Q: The target is a LuxR family transcriptional regulator from unclassified Flavobacteriales.

Its sequence is: METINILLVDDHTLIREGLKLILKKNKNFKIIGEASNGIEAIRYIDKNADKVHVVMLDITMPELDGFEVAKIVRQNHPEIKILALTMHSEESYITKMIDVGVHGYVLKDSNLEDLSSAIKTILEGKPYYSSDVSAIMINSLMNKDKKKDNSELDNLTDREVEIINLITEGLKSSEIADQLKLSTRTIEVHRRNLMKKLDVKNTAELVSFVLKSKLIS

The starting minibinder is: SLPEEMARLARLIAEAAANLRELQAELADSIARGKGVTRSDLEAYRNEVRHQAGIVRFAEKTYAQIARDNQ

Here is the predicted structure of the unmutated complex.
């Protein structure tokens, strides 16, 4: 039987519903499960590893992000193929996911009809990268030492620097919000954006990154 | 059935679009009130709006493609 069992991992219901309709066009594809976060995804995969052929994986998710999911799957279930999907083409995310060993990488903005081809390609043991992703990979290989210059810290706004300093002083989001006269929700958005911008996954890593890097004067 | 699935997708798109408009209105209200709102705060809000708009655009593109393929 040539049925290909697919797990969809994305924290947005609208994305998963759209993908289900696209993938149903190929009668060999069966969506056997869905997960809205990384913890659900790993739990499903651990229970059903022998049934899952492909994981379609969103990179940014709550709780356990797609990078961590890919890393765990590559380590514990190496026969499962991973097709990464993202709304964004940021080079750092692309190179990090490829280093983990995802088998394909596609932008959600790109040609949706290519998803069937991408799945078939990675199941044949060949990598699949959209043309935009391929260009970024080539640039990354050609310019490996170019991004060592701490450009992430150089691109922080004055407000982001202010918030980082308060975080390193040990203040909670509610305390930062009170001090800056902002809502706690606004501070949580800033924290999430900072963690994404600096490629860290929690406050401890953020503080460690900042202390190891040149402090913003 | 496909017609029922397409109707469900259309409802989900409408809900996401309405939520996007509410987020845009919150941003406009923050600008109008003005006090304590920085350029960095506005950029954070705008980035969130752009992200949610991308999700809606993905779903609209998907709906249109499936509708075209099954006319």
């Amino acid at each position: 039987m040539e049925t290909i069992n697919i797990l969809l991992v994305d924290d947005h219901t609208l994305i998963r519903e759209g993908l289900k309709l696209i993938l149903k066009k190929n009668k060999n594809f069966k969506i056997i499960g869905e997960a809205s976060n990384g913890i659900e995804a790993i739990r499903y995969i651990d229970k059903n590893a022998d049934k899952v052929h492909v994981v379609m994986l969103d990179i940014t998710m709550p709780e356990l992000d797609g990078f961590e999911v890919a890393k765990i799957v590559r380590q514990n279930h190496p026969e499962i193929k991973i097709l990464a999907l993202t709304m964004h083409s940021e080079e750092s995310y692309i190179t990090k996911m490829i280093d983990v060993g995802v088998h394909g990488y596609v932008l959600k903005d790109s040609n949706l009809e290519d998803l069937s081809s991408a799945i078939k390609t990675i199941l044949e043991g060949k990598p699949y990268y959209s043309s935009d992703v391929s260009a970024i990979m080539i640039n990354s290989l050609m310019n490996k030492d170019k991004k060592k210059d701490n450009s992430e810290l150089d691109n922080l706004t004055d407000r982001e620097v202010e918030i980082i300093n308060l975080i390193t002083e040990g203040l909670k989001s509610s305390e930062i919000a009170d001090q800056l006269k902002l809502s706690t929700r606004t501070i949580e958005v800033h924290r999430r954006n900072l963690m994404k911008k600096l490629d860290v996954k929690n406050t401890a890593e953020l503080v460690s990154f900042v202390l190891k890097s040149k402090l913003i004067s | 059935s496909l017609p029922e699935e397409m109707a469900r997708l259309a409802r989900l798109i409408a809900e996401a679009a309405a939520n996007l408009r509410e987020l845009q209105a919150e941003l406009a209200d923050s600008i109008a009130r003005g006090k304590g709102v920085t350029r960095s705060d506005l950029e954070a809000y705008r980035n969130e709006v752009r992200h949610q708009a991308g999700i809606v655009r993905f779903a609209e593109k998907t709906y249109a493609q499936i509708a075209r393929d099954n006319q």

All structures and mutation effects here come from computational predictions, not measurements. What does S40→E in the binder do?

A: The predicted effect is neutral. Serine, on the binder's second helix, hydrogen-bonds to target T157 and rests against R159, while glutamate only grazes target H190. The serine's contacts seem dispensable, but the starting design stays in place.

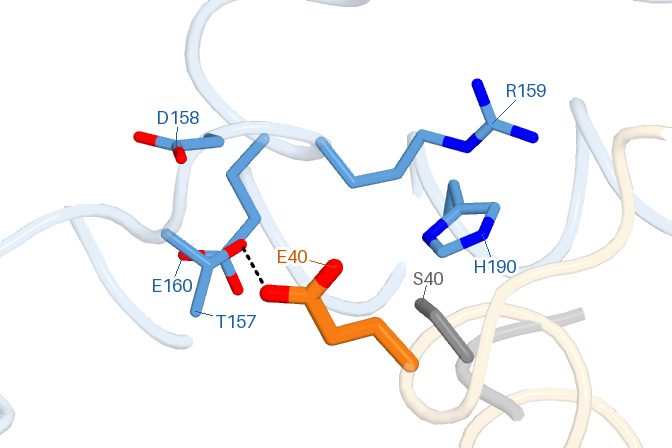
S40→E near target T157, R159 and H190, with the old side chain in gray, the new one in orange and target residues in blue. In every panel, a dashed line is a polar contact in that particular model; the discussion ignores those that don't recur across predictions.

Q: What about F58→Q, further along that helix?

A: It gives a large predicted loss and is dropped. Phenylalanine sits among target I15, G18, L19, I22, K108 and L112, a mostly nonpolar patch. With glutamine, the binder cannot be placed reliably. A polar amide is probably a poor substitute for the ring in these surroundings.

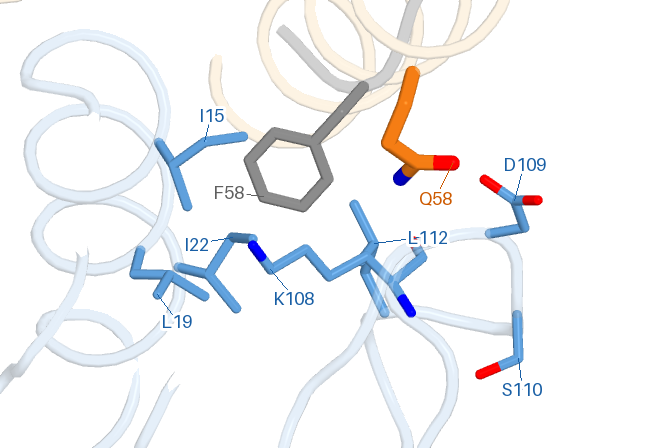
F58→Q laid onto the earlier pose, with target I15, L19, I22, K108 and L112.

Q: How does R8→N on the first helix fare?

A: It is level with the start in silico, so R8 stays. Arginine forms a salt bridge with target E17, which the shorter, uncharged asparagine hardly reaches. Binder L12 picks up a contact with target L14, so either that compensates or the bridge contributes little.

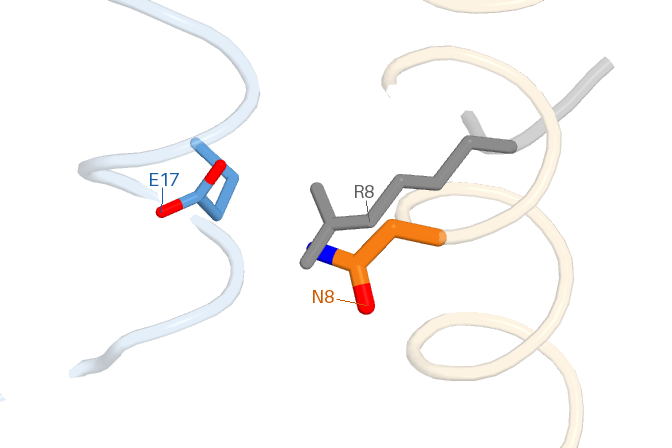
R8→N beside target E17.

Q: And F58→I?

A: The predicted effect is negative, and F58 remains. The ring's contacts around target I15, L19 and I22 give way to an uncertain binding arrangement. Isoleucine is hydrophobic too, but smaller and branched near the backbone, which suggests that size and shape also matter here.

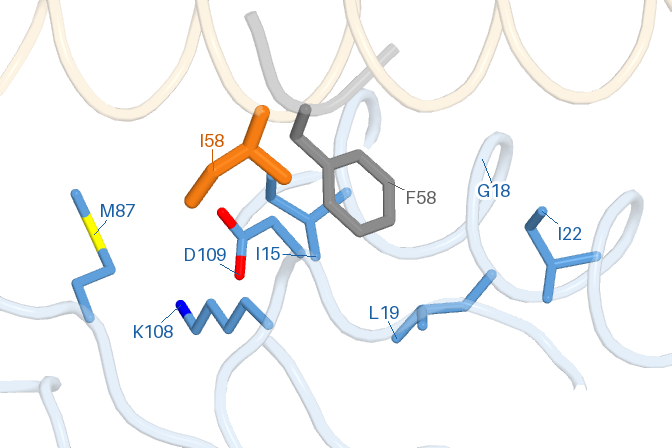
F58→I among target I15, G18, L19, I22 and K108.

Q: What happens with T62→V?

A: This design outperforms the start by a wide margin in silico and becomes the best design so far. Threonine touches target G18 and I22, whereas valine touches G18 and L112. Binder K61 also gains a hydrogen bond to the backbone of target K108, and binder Q65 meets target I22. Valine keeps threonine's shape but replaces its hydroxyl with a methyl, plausibly avoiding the cost of burying a polar group against a greasy surface.

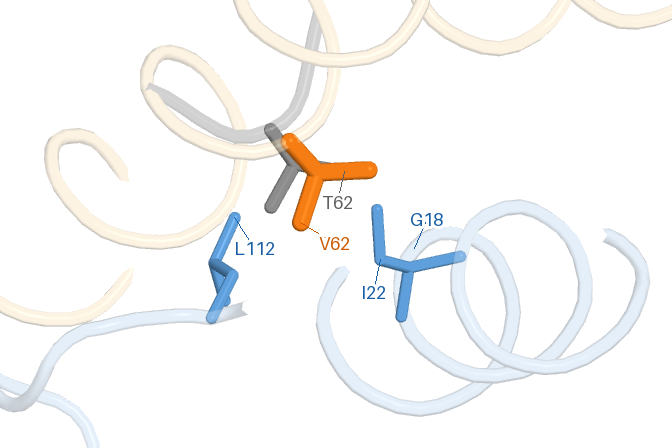
T62→V with target G18, I22 and L112.

Q: With V62 in place, what does I66→V do?

A: There is no clear predicted change, and I66 is retained. Isoleucine lies against target L21 and I22, while valine, one carbon smaller, reaches only L21. That extra reach appears to matter little.

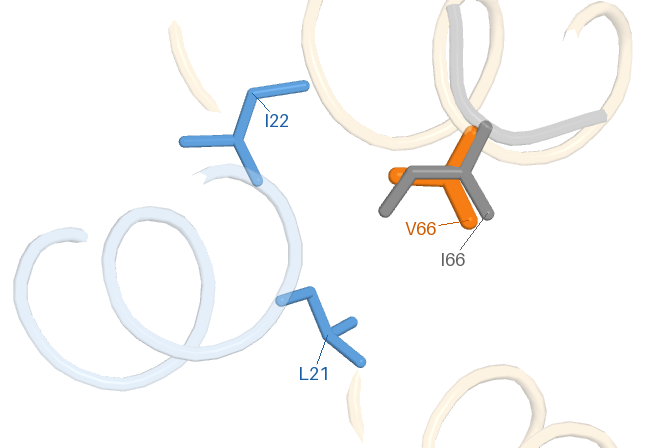
I66→V next to target L21 and I22.

Q: How about F58→D?

A: It underperforms badly in silico and is discarded. In the best design so far, the ring nestles against target I15, L19, K108 and L112. Aspartate yields no dependable model of the complex. It likely leaves space unfilled and puts a charge among hydrocarbon side chains, a cost the nearby lysine apparently cannot offset.

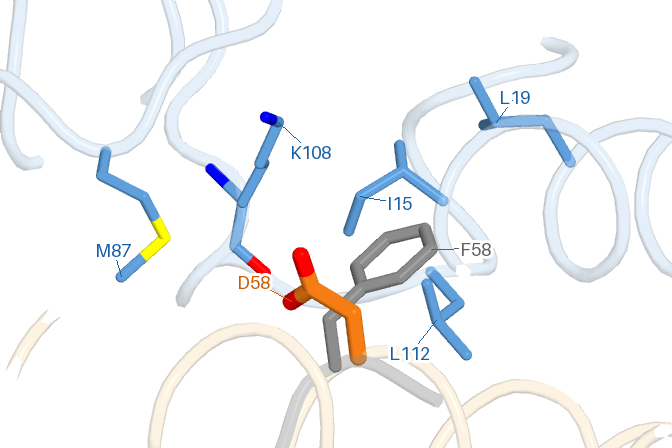
F58→D laid onto the earlier pose, with target I15, L19, K108 and L112.

Q: What comes of A44→I?

A: A predicted gain, so I44 joins V62 in the best design so far. Alanine, early in the second helix, has no consistent contact with the target. Isoleucine reaches target T186, V189 and H190, probably filling space that a lone methyl leaves open. Binder R33 and Y45 also gain hydrogen bonds to the target backbone, at K181 and S183 respectively. Further away, binder L12 meets target L14, while binder K61 loses touch with target L112.

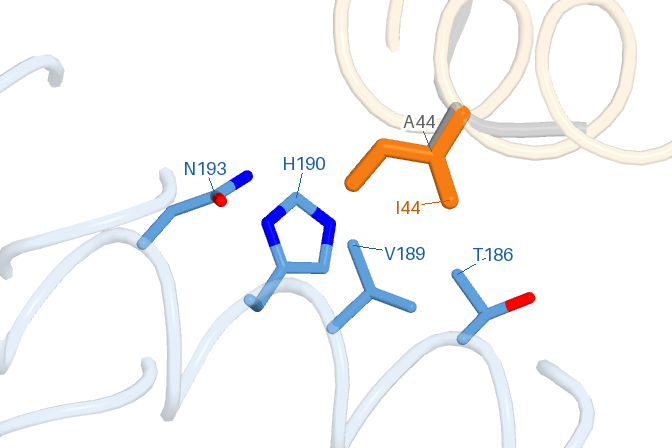
A44→I with target T186, V189 and H190, the old binder laid onto the new pose.

Q: And T38→Q, in the loop between the binder's helices?

A: The prediction hardly moves, so T38 stays. Both side chains lean against target R159, and the longer amide finds no new partner.

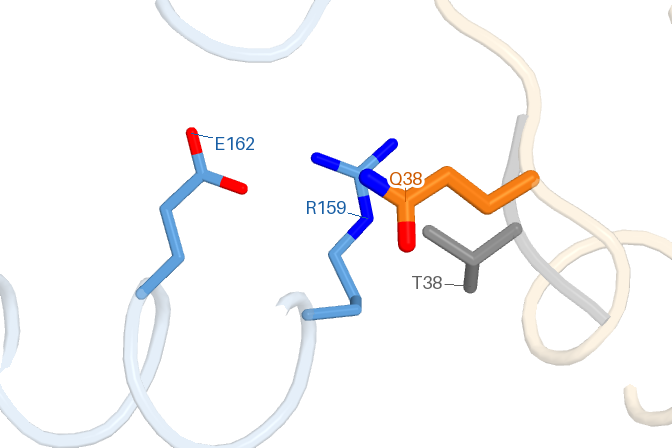
T38→Q near target R159 and E162.

Q: What is the effect of A59→G?

A: The predicted effect is positive, and G59 is carried forward with I44 and V62. Alanine presses against target L14, which glycine only skims. Meanwhile, binder L9 gains contact with target L14, binder K61 with target L112, and binder V62 with target I22. Glycine usually costs a helix some stability, but removing the methyl may let the surrounding surfaces settle closer together.

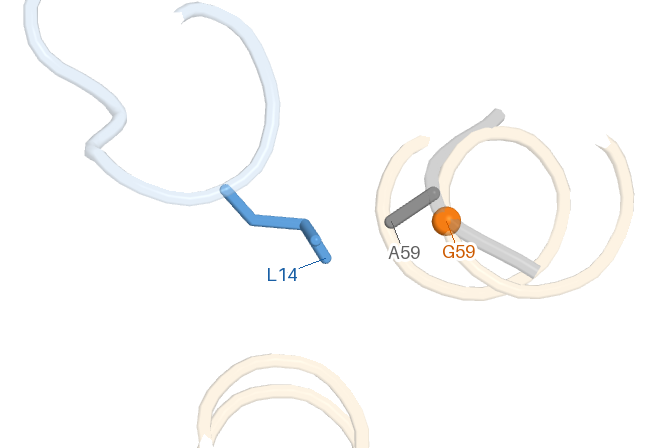
A59→G beside target L14.

Q: How does F58→W compare?

A: It roughly ties with the best design so far in silico, and F58 is kept. Tryptophan preserves the contacts with target I15, G18 and L19, trades L112 for I22 and K108, and hydrogen-bonds to the K108 backbone. Binder Q65 also reaches target L112. However, binder I55 loses target I15, binder R57 loses its salt bridge to target D109, and binder K61 loses its bond to target K108. A larger aromatic seems to fit, with gains and losses that cancel.

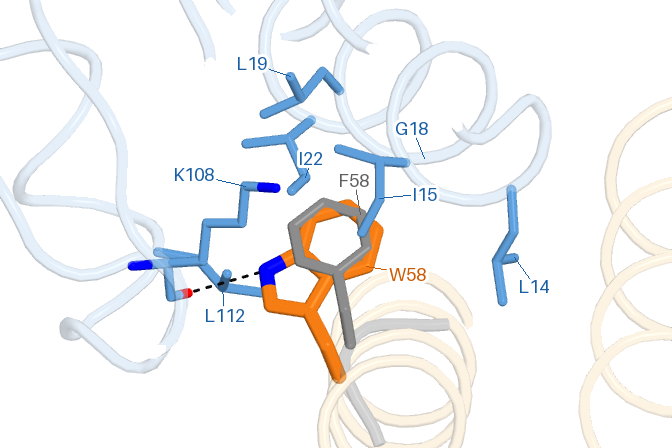
F58→W among target I15, G18, L19, I22, K108 and L112.

Q: And F58→V?

A: The predicted loss is large, so valine is not adopted. It touches target I15, M87 and K108 but gives up the ring's contacts with G18, L19 and L112. Binder I55 also loses target L14 and I15, and binder K61 its bond to the target K108 backbone. New contacts from binder H51 to target H12 and binder D69 to target K25 apparently do not compensate. Valine looks too short to span this patch.

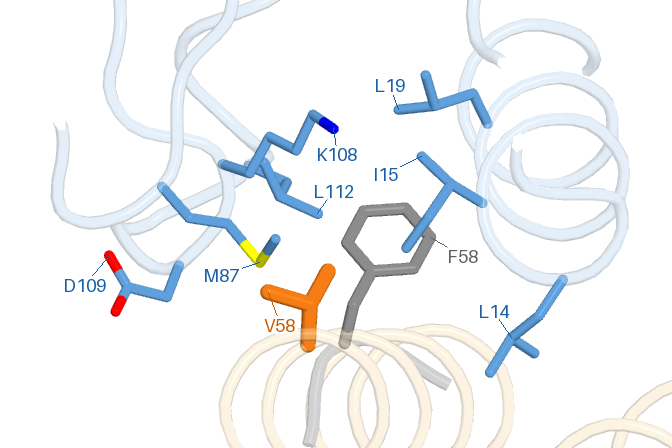
F58→V with target I15, L19, M87, K108 and L112.

Q: What does Q65→E bring?

A: Neither a predicted gain nor a loss, and Q65 remains. Glutamate keeps glutamine's contact with target I22, adds L112 and forms a salt bridge with K25. It also sits close to the negatively charged target E113, so repulsion may cancel the attraction.

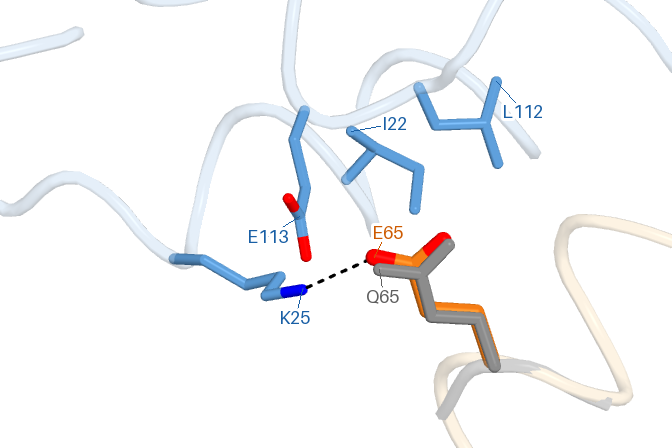
Q65→E near target I22, K25, L112 and E113.

Q: What about R8→S?

A: The design performs about equally in silico, and the mutation is set aside. Serine gives up the salt bridge to target E17 and makes no lasting contact of its own. Together with the asparagine result, this suggests that the bridge is optional.

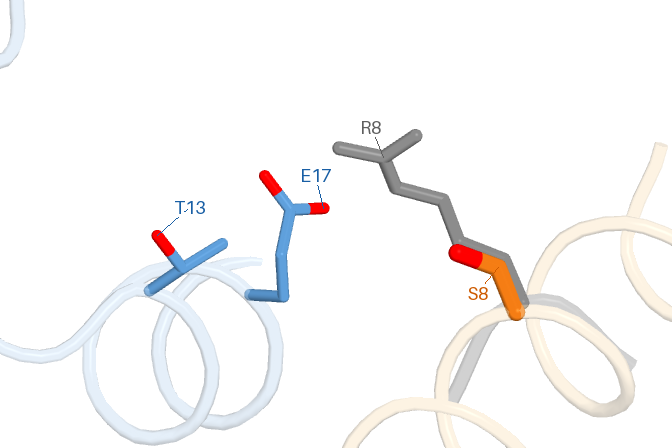
R8→S with target T13 and E17.

Q: How does G59→Y turn out?

A: Its predicted effect is strongly negative, so G59 stays. Glycine just brushes target L14, and with tyrosine the binder's placement is too uncertain to read contacts from. Since glycine also outperforms alanine in silico, the likely explanation is that there is very little room here.

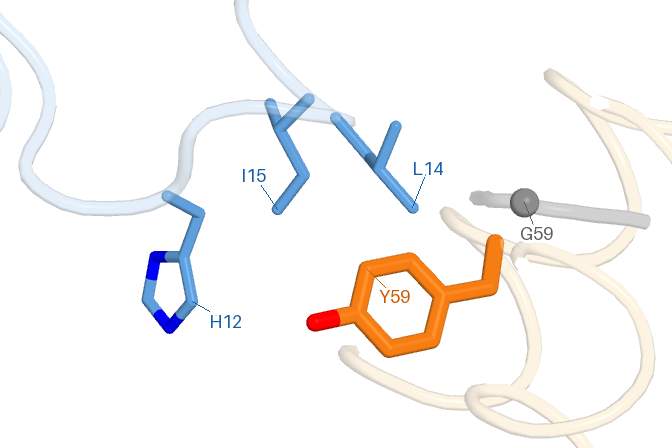
G59→Y beside target H12, L14 and I15.

Q: And L23→Y, on the first helix?

A: The predicted result is essentially unchanged, and L23 is retained. Leucine scarcely reaches target R185, whereas tyrosine lies against it and forms a hydrogen bond. Binder L9 loses its contact with target L14, which may offset the addition.

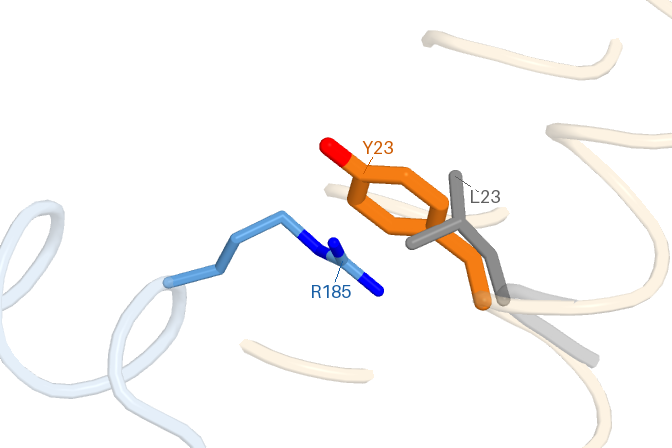
L23→Y next to target R185.

Q: Which design ranks highest overall?

A: The one carrying A44→I + A59→G + T62→V, which far outperforms the start in silico and has a confidently predicted interface.

Its sequence is: SLPEEMARLARLIAEAAANLRELQAELADSIARGKGVTRSDLEIYRNEVRHQAGIVRFGEKVYAQIARDNQ

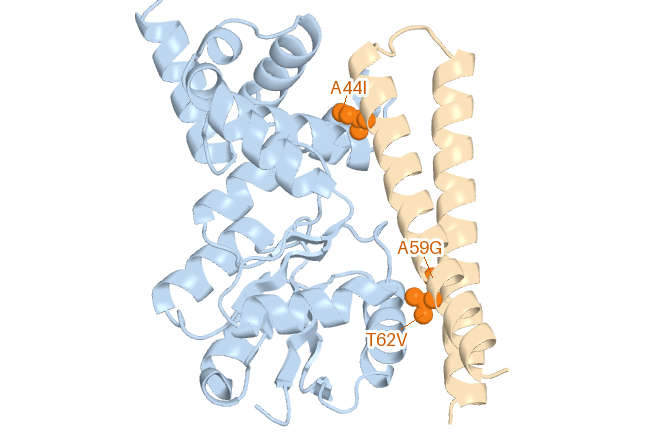
The whole final complex, with the target in pale blue, the binder in pale orange and the side chains that differ from the start as orange spheres.

Q: What does this target want from a binder?

A: The predictions favor a closely fitting nonpolar face on the binder's second helix. That means an aromatic ring, F or W, at position 58 against target I15, G18 and L19, and valine over threonine at 62 beside target G18, I22 and L112. They also favor glycine at 59, opposite target L14, and isoleucine over alanine at 44, reaching target T186, V189 and H190.

Polar contacts surround these patches in the model, including binder D41 with target R159 and binder K61 with the backbone of target K108, D109 and S110, though no mutation tests those binder residues directly. The substitutions at binder positions 8, 23, 38, 40, 65 and 66 make little predicted difference, even when they add a hydrogen bond or salt bridge. What the predictions disfavor is bulk at 59, or replacing the ring at 58 with a smaller aliphatic, polar or charged side chain.